# Fitting a helical minibinder to an FHA domain

An acidic protein surface poses a chemical problem: its carboxylates are already well served by water, so a binder must repay whatever solvation it takes away. The site considered here, on an FHA domain-containing protein from Planctomycetota, consisted mostly of loops and mixed acidic residues with polar and nonpolar ones. All structures and outcomes described here were computed, not measured.

Target sequence: MARLILKSAVFAEGDIELSEFDLPVTLGRSHRADITINDLLLSRIHAKIGLGANGGFEIIDNESTNLTIVNNQDIDRVRLKTGDCILLGDTEIFVEIDAPEIDTHEKTTRELPLLNPREPVDPQ

Starting binder, 66 residues: SKALLEAMASDLARRRISFRDRRQALLARGGGENAVEEYMRLMAELDQINRDRKEYKAMKRAYEQQ

A model of the two together, with the target as the first chain:
Amino acid sequence: MARLILKSAVFAEGDIELSEFDLPVTLGRSHRADITINDLLLSRIHAKIGLGANGGFEIIDNESTNLTIVNNQDIDRVRLKTGDCILLGDTEIFVEIDAPEIDTHEKTTRELPLLNPREPVDPQ
Amino acid sequence: SKALLEAMASDLARRRISFRDRRQALLARGGGENAVEEYMRLMAELDQINRDRKEYKAMKRAYEQQ
């Protein structure tokens, strides 16, 4: 199950973690937004994060006045990836996506806790 | 064209980021003899960015309808 992690200095209680079951969520200046950001240059409901048609997390501009910027581009809708920088008003939000591998034997990098070091010694 | 639209989106973002940086620098300096005038010019620039964005969005919508 993939998790979207939003990182910003404005999140007083630490990073915000979202799974697909938390979506959609809205971001904005208003307390009616699911994620409230105290920034006068945000619209009341500025943007929304949801699941894209092909899976994955996407951010959608909600007719904001002061742009929704991802990686130095004004966007209507874009799929998020680790390393993306979102700018809403004066607030920067950094994206990390912590997704388990669907096919664990196919990676160029391994994230096995141990790969079970004793398994290699018992090849058969 | 798609390339033109991408350049416009990037230009809008660059201008908005520059605005943020200059606004933050102005506010960090505090008051000054011309601070109010500078702030008014910055806010007028923001208004222009937002007007240009509306034109860009209209062009983008028209392109996507083709």

The binder met the site with two helices. Each step substituted binder residues in the best design so far.

## Step 1: aspartate in place of Ser10, valine in place of Leu46

Ser10, on the first helix, grazed target Asn72 and Gln73. Leu46, on the second, grazed target Leu41 and Asn66. With both substitutions, predicted binding was greatly diminished. No reliable complex emerged, and such light contacts did not explain why.

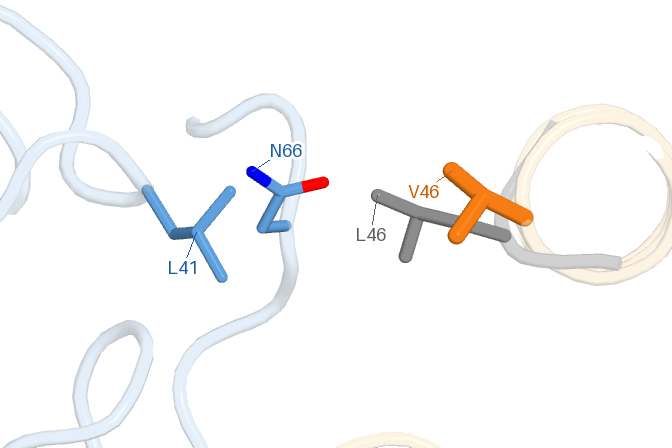
Valine in place of Leu46, overlaid on the earlier pose near target Leu41 and Asn66, with the old side chain gray, the new one orange and target residues blue. Each close-up shows one of several predicted models, with close polar atoms joined by dashes; the text goes by what most predictions agree on, which may be fewer bonds.

## Step 2: asparagine in place of both Ser10 and Arg20

Ser10 lay at the margin, whereas Arg20 rested against target Asp90 and formed a salt bridge with Glu92. The variant was predicted to bind far more loosely and had no dependable placement. Short, neutral asparagine could not replace that salt bridge, although either substitution might have been responsible.

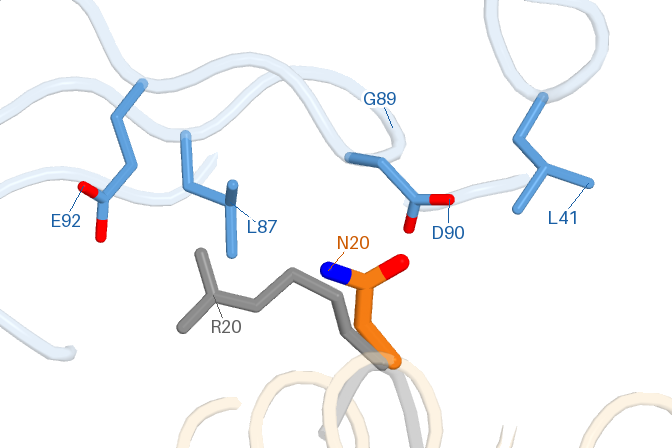
Asparagine in place of Arg20, overlaid on the earlier pose near target Asp90 and Glu92.

## Step 3: tyrosine in place of Arg53, asparagine in place of Lys57

On the second helix, Arg53 formed salt bridges with target Asp61 and Asp74, hydrogen-bonded to Ser64 and leaned on Leu67. Lys57 paired with target Asp74 and Asp76. In predicted binding, this was a large step backward. The binder's position became uncertain, plausibly because two positive charges had vanished opposite three aspartates.

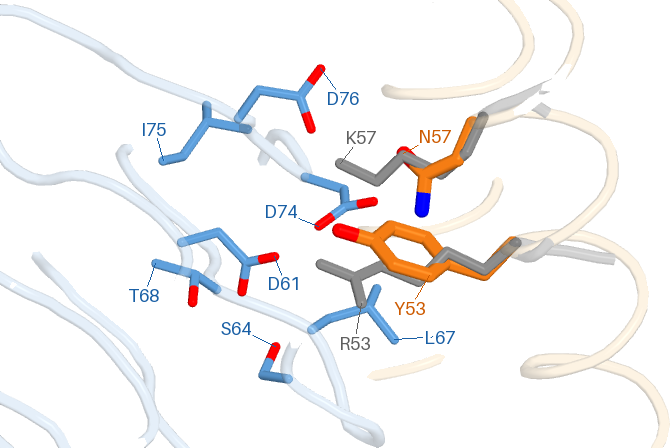
Tyrosine in place of Arg53 and asparagine in place of Lys57, overlaid on the earlier pose near target Asp61, Asp74 and Asp76.

## Step 4: glutamate in place of Asp11

Asp11, on the first helix, had no lasting contact with the target. Predicted binding was enhanced by the substitution, which was carried forward. Glu11 made no lasting contact either, but neighboring Ser10 gained a hydrogen bond to target Gln73. Glutamate suits helices better than aspartate does, so it may have steadied this segment.

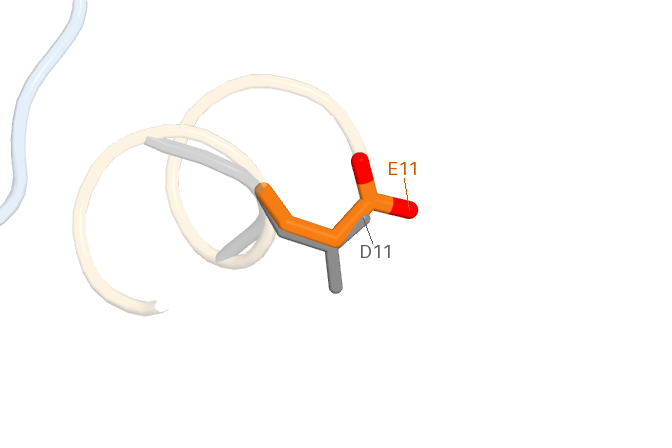
Glutamate in place of Asp11, with no target residue close enough to be drawn.

## Step 5: arginine in place of Gln24

Gln24, farther along the first helix, also lacked a stable target contact. Relative to the best design so far, arginine seemed to disfavor the modelled complex and was set aside. Arg24 hydrogen-bonded to the backbone of target Asp90, but binder Arg16 lost its salt bridge to that residue, and Lys60 lost packing against target Asp76. Perhaps too many arginines now crowded one carboxylate.

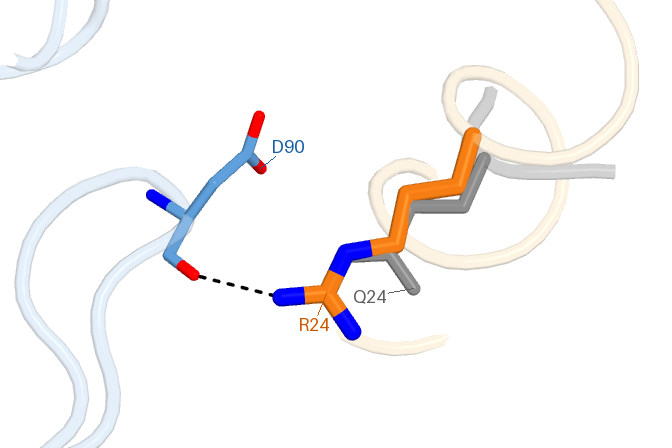
Arginine in place of Gln24, beside target Asp90.

## Step 6: valine in place of Arg53

This substitution addressed Arg53 alone, with its links to target Asp61, Ser64, Leu67 and Asp74. In the presence of valine, predicted binding appeared greatly diminished, and no credible pose was found. Valine lacks the reach, charge and hydrogen-bond donors of arginine, which suggested that this network was an anchor.

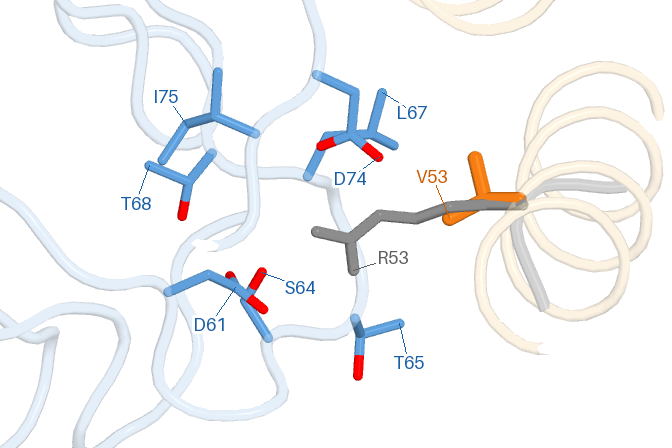
Valine in place of Arg53, overlaid on the earlier pose near target Asp61, Ser64 and Asp74.

## Step 7: arginine in place of both Ala9 and Lys57

Ala9 sat against target Asp74, joined to it by a backbone-to-backbone hydrogen bond. Lys57 paired with target Asp74 and Asp76 and hydrogen-bonded to the Ile75 backbone. The variant was predicted to bind much more loosely, with no settled pose. Arginine may have been too bulky for the close approach at position 9, or the wrong shape at 57.

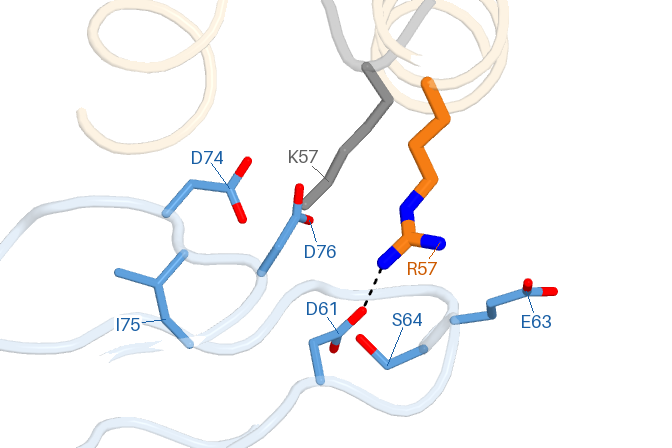
Arginine in place of Lys57, near target Asp74, Ile75 and Asp76.

## Step 8: methionine in place of Arg20, valine in place of Ile49

Arg20 contacted target Asp90 and Glu92, while Ile49 only brushed target Leu67. The pair was a major setback for predicted binding and left the complex poorly defined. As in step 2, position 20 had lost its charge, a plausible cause, but again a second substitution clouded the reading.

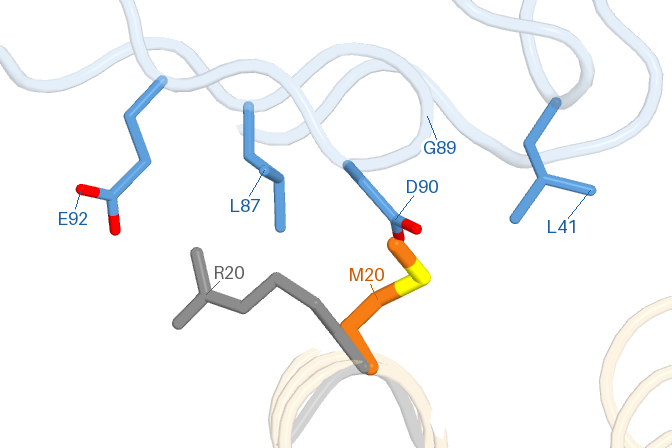
Methionine in place of Arg20, overlaid on the earlier pose near target Asp90 and Glu92.

## Step 9: arginine in place of both Lys57 and Lys60

Both lysines formed salt bridges with target Asp76, and Lys57 also reached Asp74. Predicted binding was sharply reduced by the exchange, and no trustworthy pose remained. Charge was conserved, so the broad guanidinium groups may have fitted less well than compact amines. Neither position was tested alone.

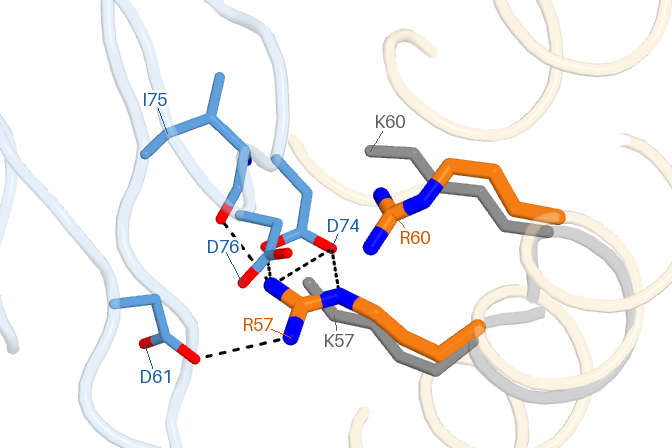
Arginine in place of Lys57 and Lys60, near target Asp74 and Asp76.

## Step 10: glutamine in place of Arg16, lysine in place of Arg53

Arg16 lay against target Ile69 and Gly89, hydrogen-bonded to the Gly89 backbone and paired with Asp90. Arg53 held its network around target Asp61 and Asp74. Together, the substitutions seemed to disfavor the modelled complex strongly, leaving no reliable pose. Lysine probably could not serve as many partners as arginine, though glutamine may also have contributed.

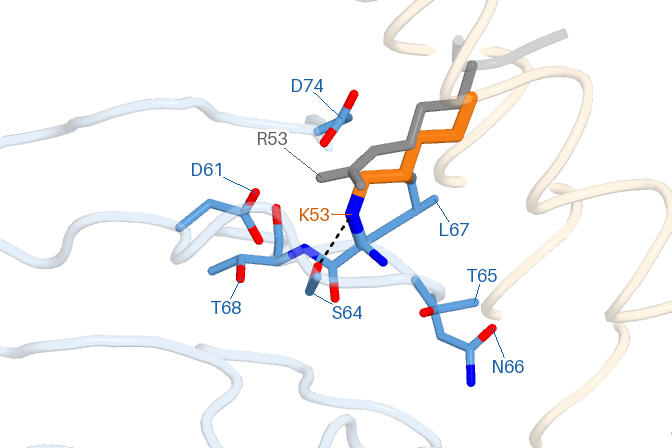
Lysine in place of Arg53, near target Asp61, Ser64 and Asp74.

## Step 11: aspartate in place of Asn50

Asn50, on the second helix, touched target Thr65 and hydrogen-bonded to Asn66. With aspartate, predicted binding appeared greatly diminished. Asp50 still touched Thr65, but the hydrogen bond disappeared, as did the salt bridge from Lys57 to target Asp74 and the packing of Lys60 against Asp76. The likely cost was trading a hydrogen-bond donor for a negative charge facing an acidic surface.

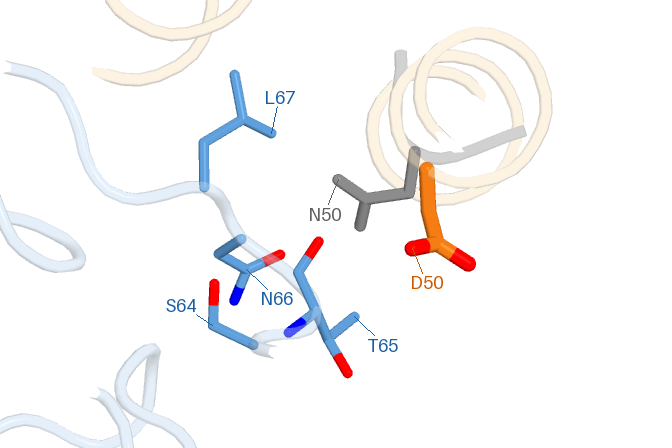
Aspartate in place of Asn50, near target Thr65 and Asn66.

## Step 12: phenylalanine in place of Arg16, arginine in place of Gln24

Arg16 spanned target Ile69, Gly89 and Asp90, while Gln24 had no regular partner. The variant was predicted to bind more tightly, and both substitutions were carried forward.

Phe16 nestled among target Asn66, Leu67, Ile69, Leu87 and Gly89, a largely nonpolar patch suited to an aromatic ring. Arg24 now formed a salt bridge with target Asp90 as well as a hydrogen bond to its backbone. Binder Ile17 gained contact with target Leu87, and Phe19 with target Leu41.

Arg24 alone had fared worse in step 5, so phenylalanine made the difference between those variants. It probably both covered the patch and freed Asp90 for Arg24. Phe16 was never tested without Arg24.

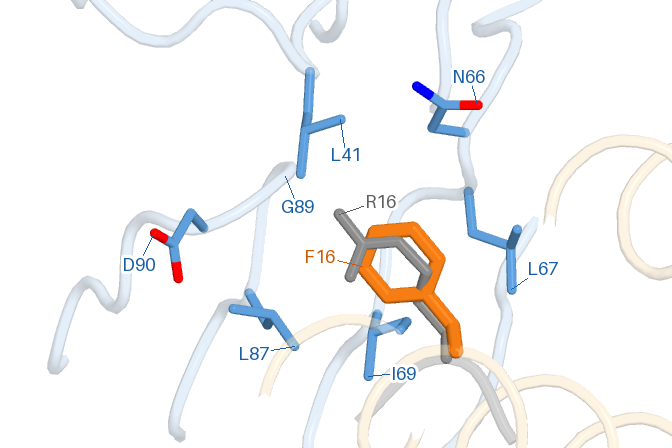
Phenylalanine in place of Arg16, among target Leu67, Ile69, Leu87 and Gly89.

## Step 13: tyrosine in place of Phe16

Phe16 covered the patch around target Leu67, Ile69 and Leu87. In predicted binding, tyrosine was neither a gain nor a loss, and phenylalanine stayed. Tyr16 kept the same neighbors and added a hydrogen bond to the target Gly89 backbone, while Phe19 lost contact with target Leu41. The ring was apparently what mattered.

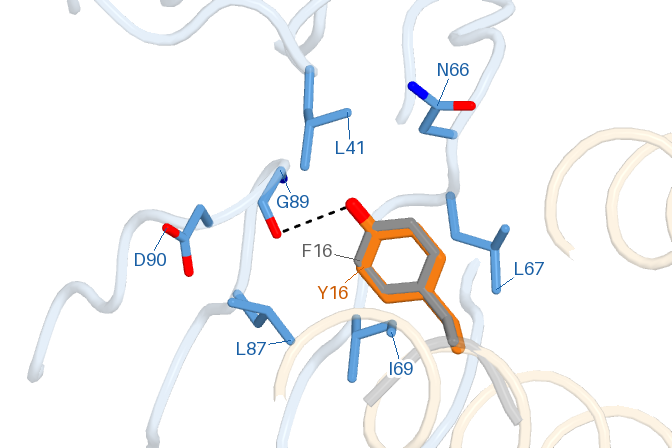
Tyrosine in place of Phe16, among target Leu67, Ile69, Leu87 and Gly89.

## Step 14: serine in place of Ala9

Ala9 shared a backbone hydrogen bond with target Asp74. Predicted binding was essentially unaffected by serine, so alanine was retained. Ser9 preserved that bond and added another to the Asp74 backbone, which perhaps only repaid the cost of taking its hydroxyl out of water.

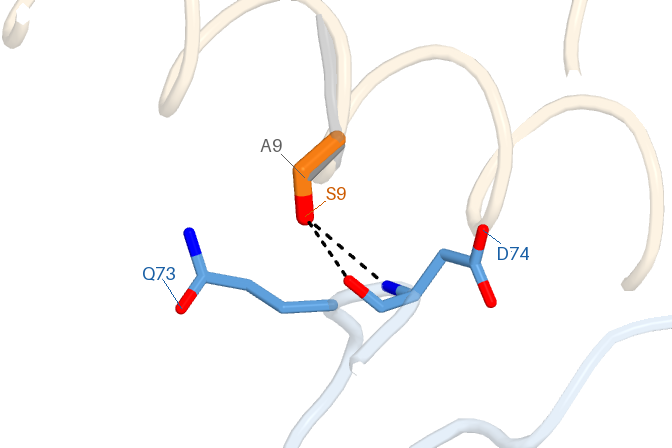
Serine in place of Ala9, beside target Gln73 and Asp74.

## Step 15: phenylalanine in place of Leu12

Leu12 made only glancing contact with target Leu67 and Asp74. Relative to the best design so far, phenylalanine seemed to disfavor the modelled complex and was dropped. The ring made no closer contact, and Arg53 lost both hydrogen bonds to target Ser64. The added bulk may have nudged that anchor aside.

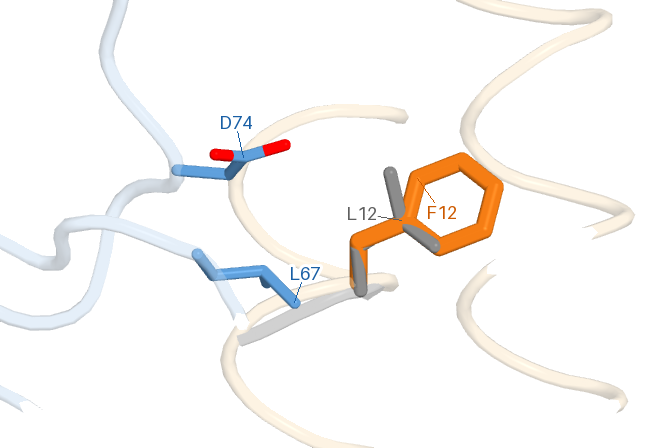
Phenylalanine in place of Leu12, near target Leu67 and Asp74.

## Step 16: histidine in place of Asn50

Asn50 met target Thr65 and hydrogen-bonded to Asn66. In the presence of histidine, predicted binding appeared about the same, and asparagine stayed. His50 kept both interactions and added a hydrogen bond to the Thr65 backbone. Unlike aspartate, histidine can donate a hydrogen bond and brings no negative charge, which probably explained its tolerance.

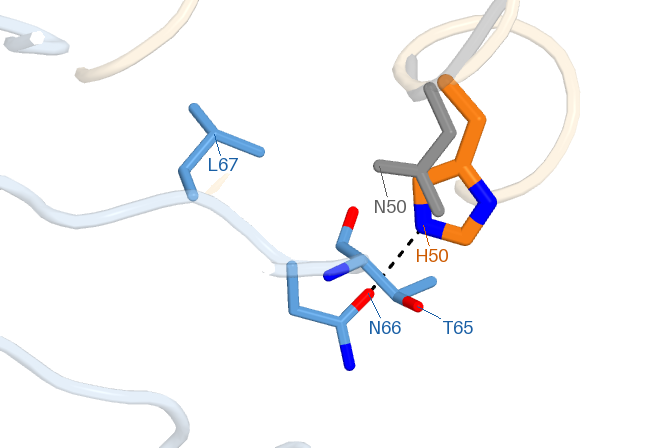
Histidine in place of Asn50, near target Thr65 and Asn66.

## What this target wants from a binder

The best design overall came from step 12 and carried Glu11, Phe16 and Arg24. Its interface was modelled with confidence, and its predicted binding was far better than that of the starting design.

Final binder: SKALLEAMASELARRFISFRDRRRALLARGGGENAVEEYMRLMAELDQINRDRKEYKAMKRAYEQQ

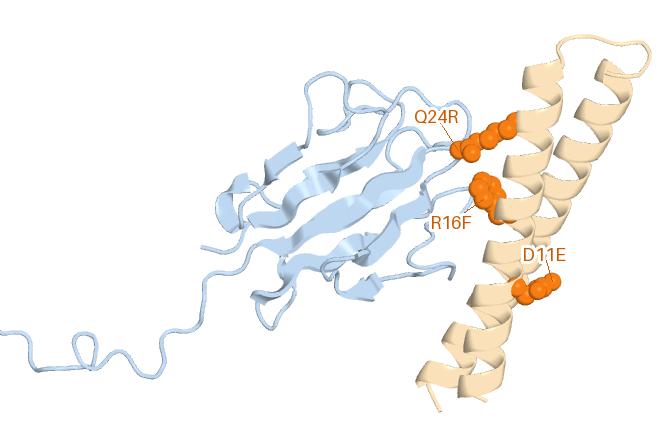
The final complex, with the target pale blue, the binder pale orange and side chains that differ from the start as orange spheres.

On the first helix, the predictions favored an aromatic ring at position 16, over target Leu67, Ile69 and Leu87, with nonpolar Ile17 and Phe19 nearby. Arginines at 20 and 24 served target Asp90 and Glu92, although Arg24 was favored only once Arg16 was gone. Small alanine or serine suited position 9, and glutamate was preferred to aspartate at 11.

On the second helix, the predictions favored arginine at 53, between target Asp61 and Asp74, and an uncharged hydrogen-bond donor at 50, facing target Asn66. Lysines at 57 and 60 paired with target Asp76.

The predictions argued against valine at 53, negative charge at 50 and a bulky ring at 12. Less certainly, since the substitutions came in pairs, they discouraged removing the charge at 20 or exchanging the two lysines for arginine.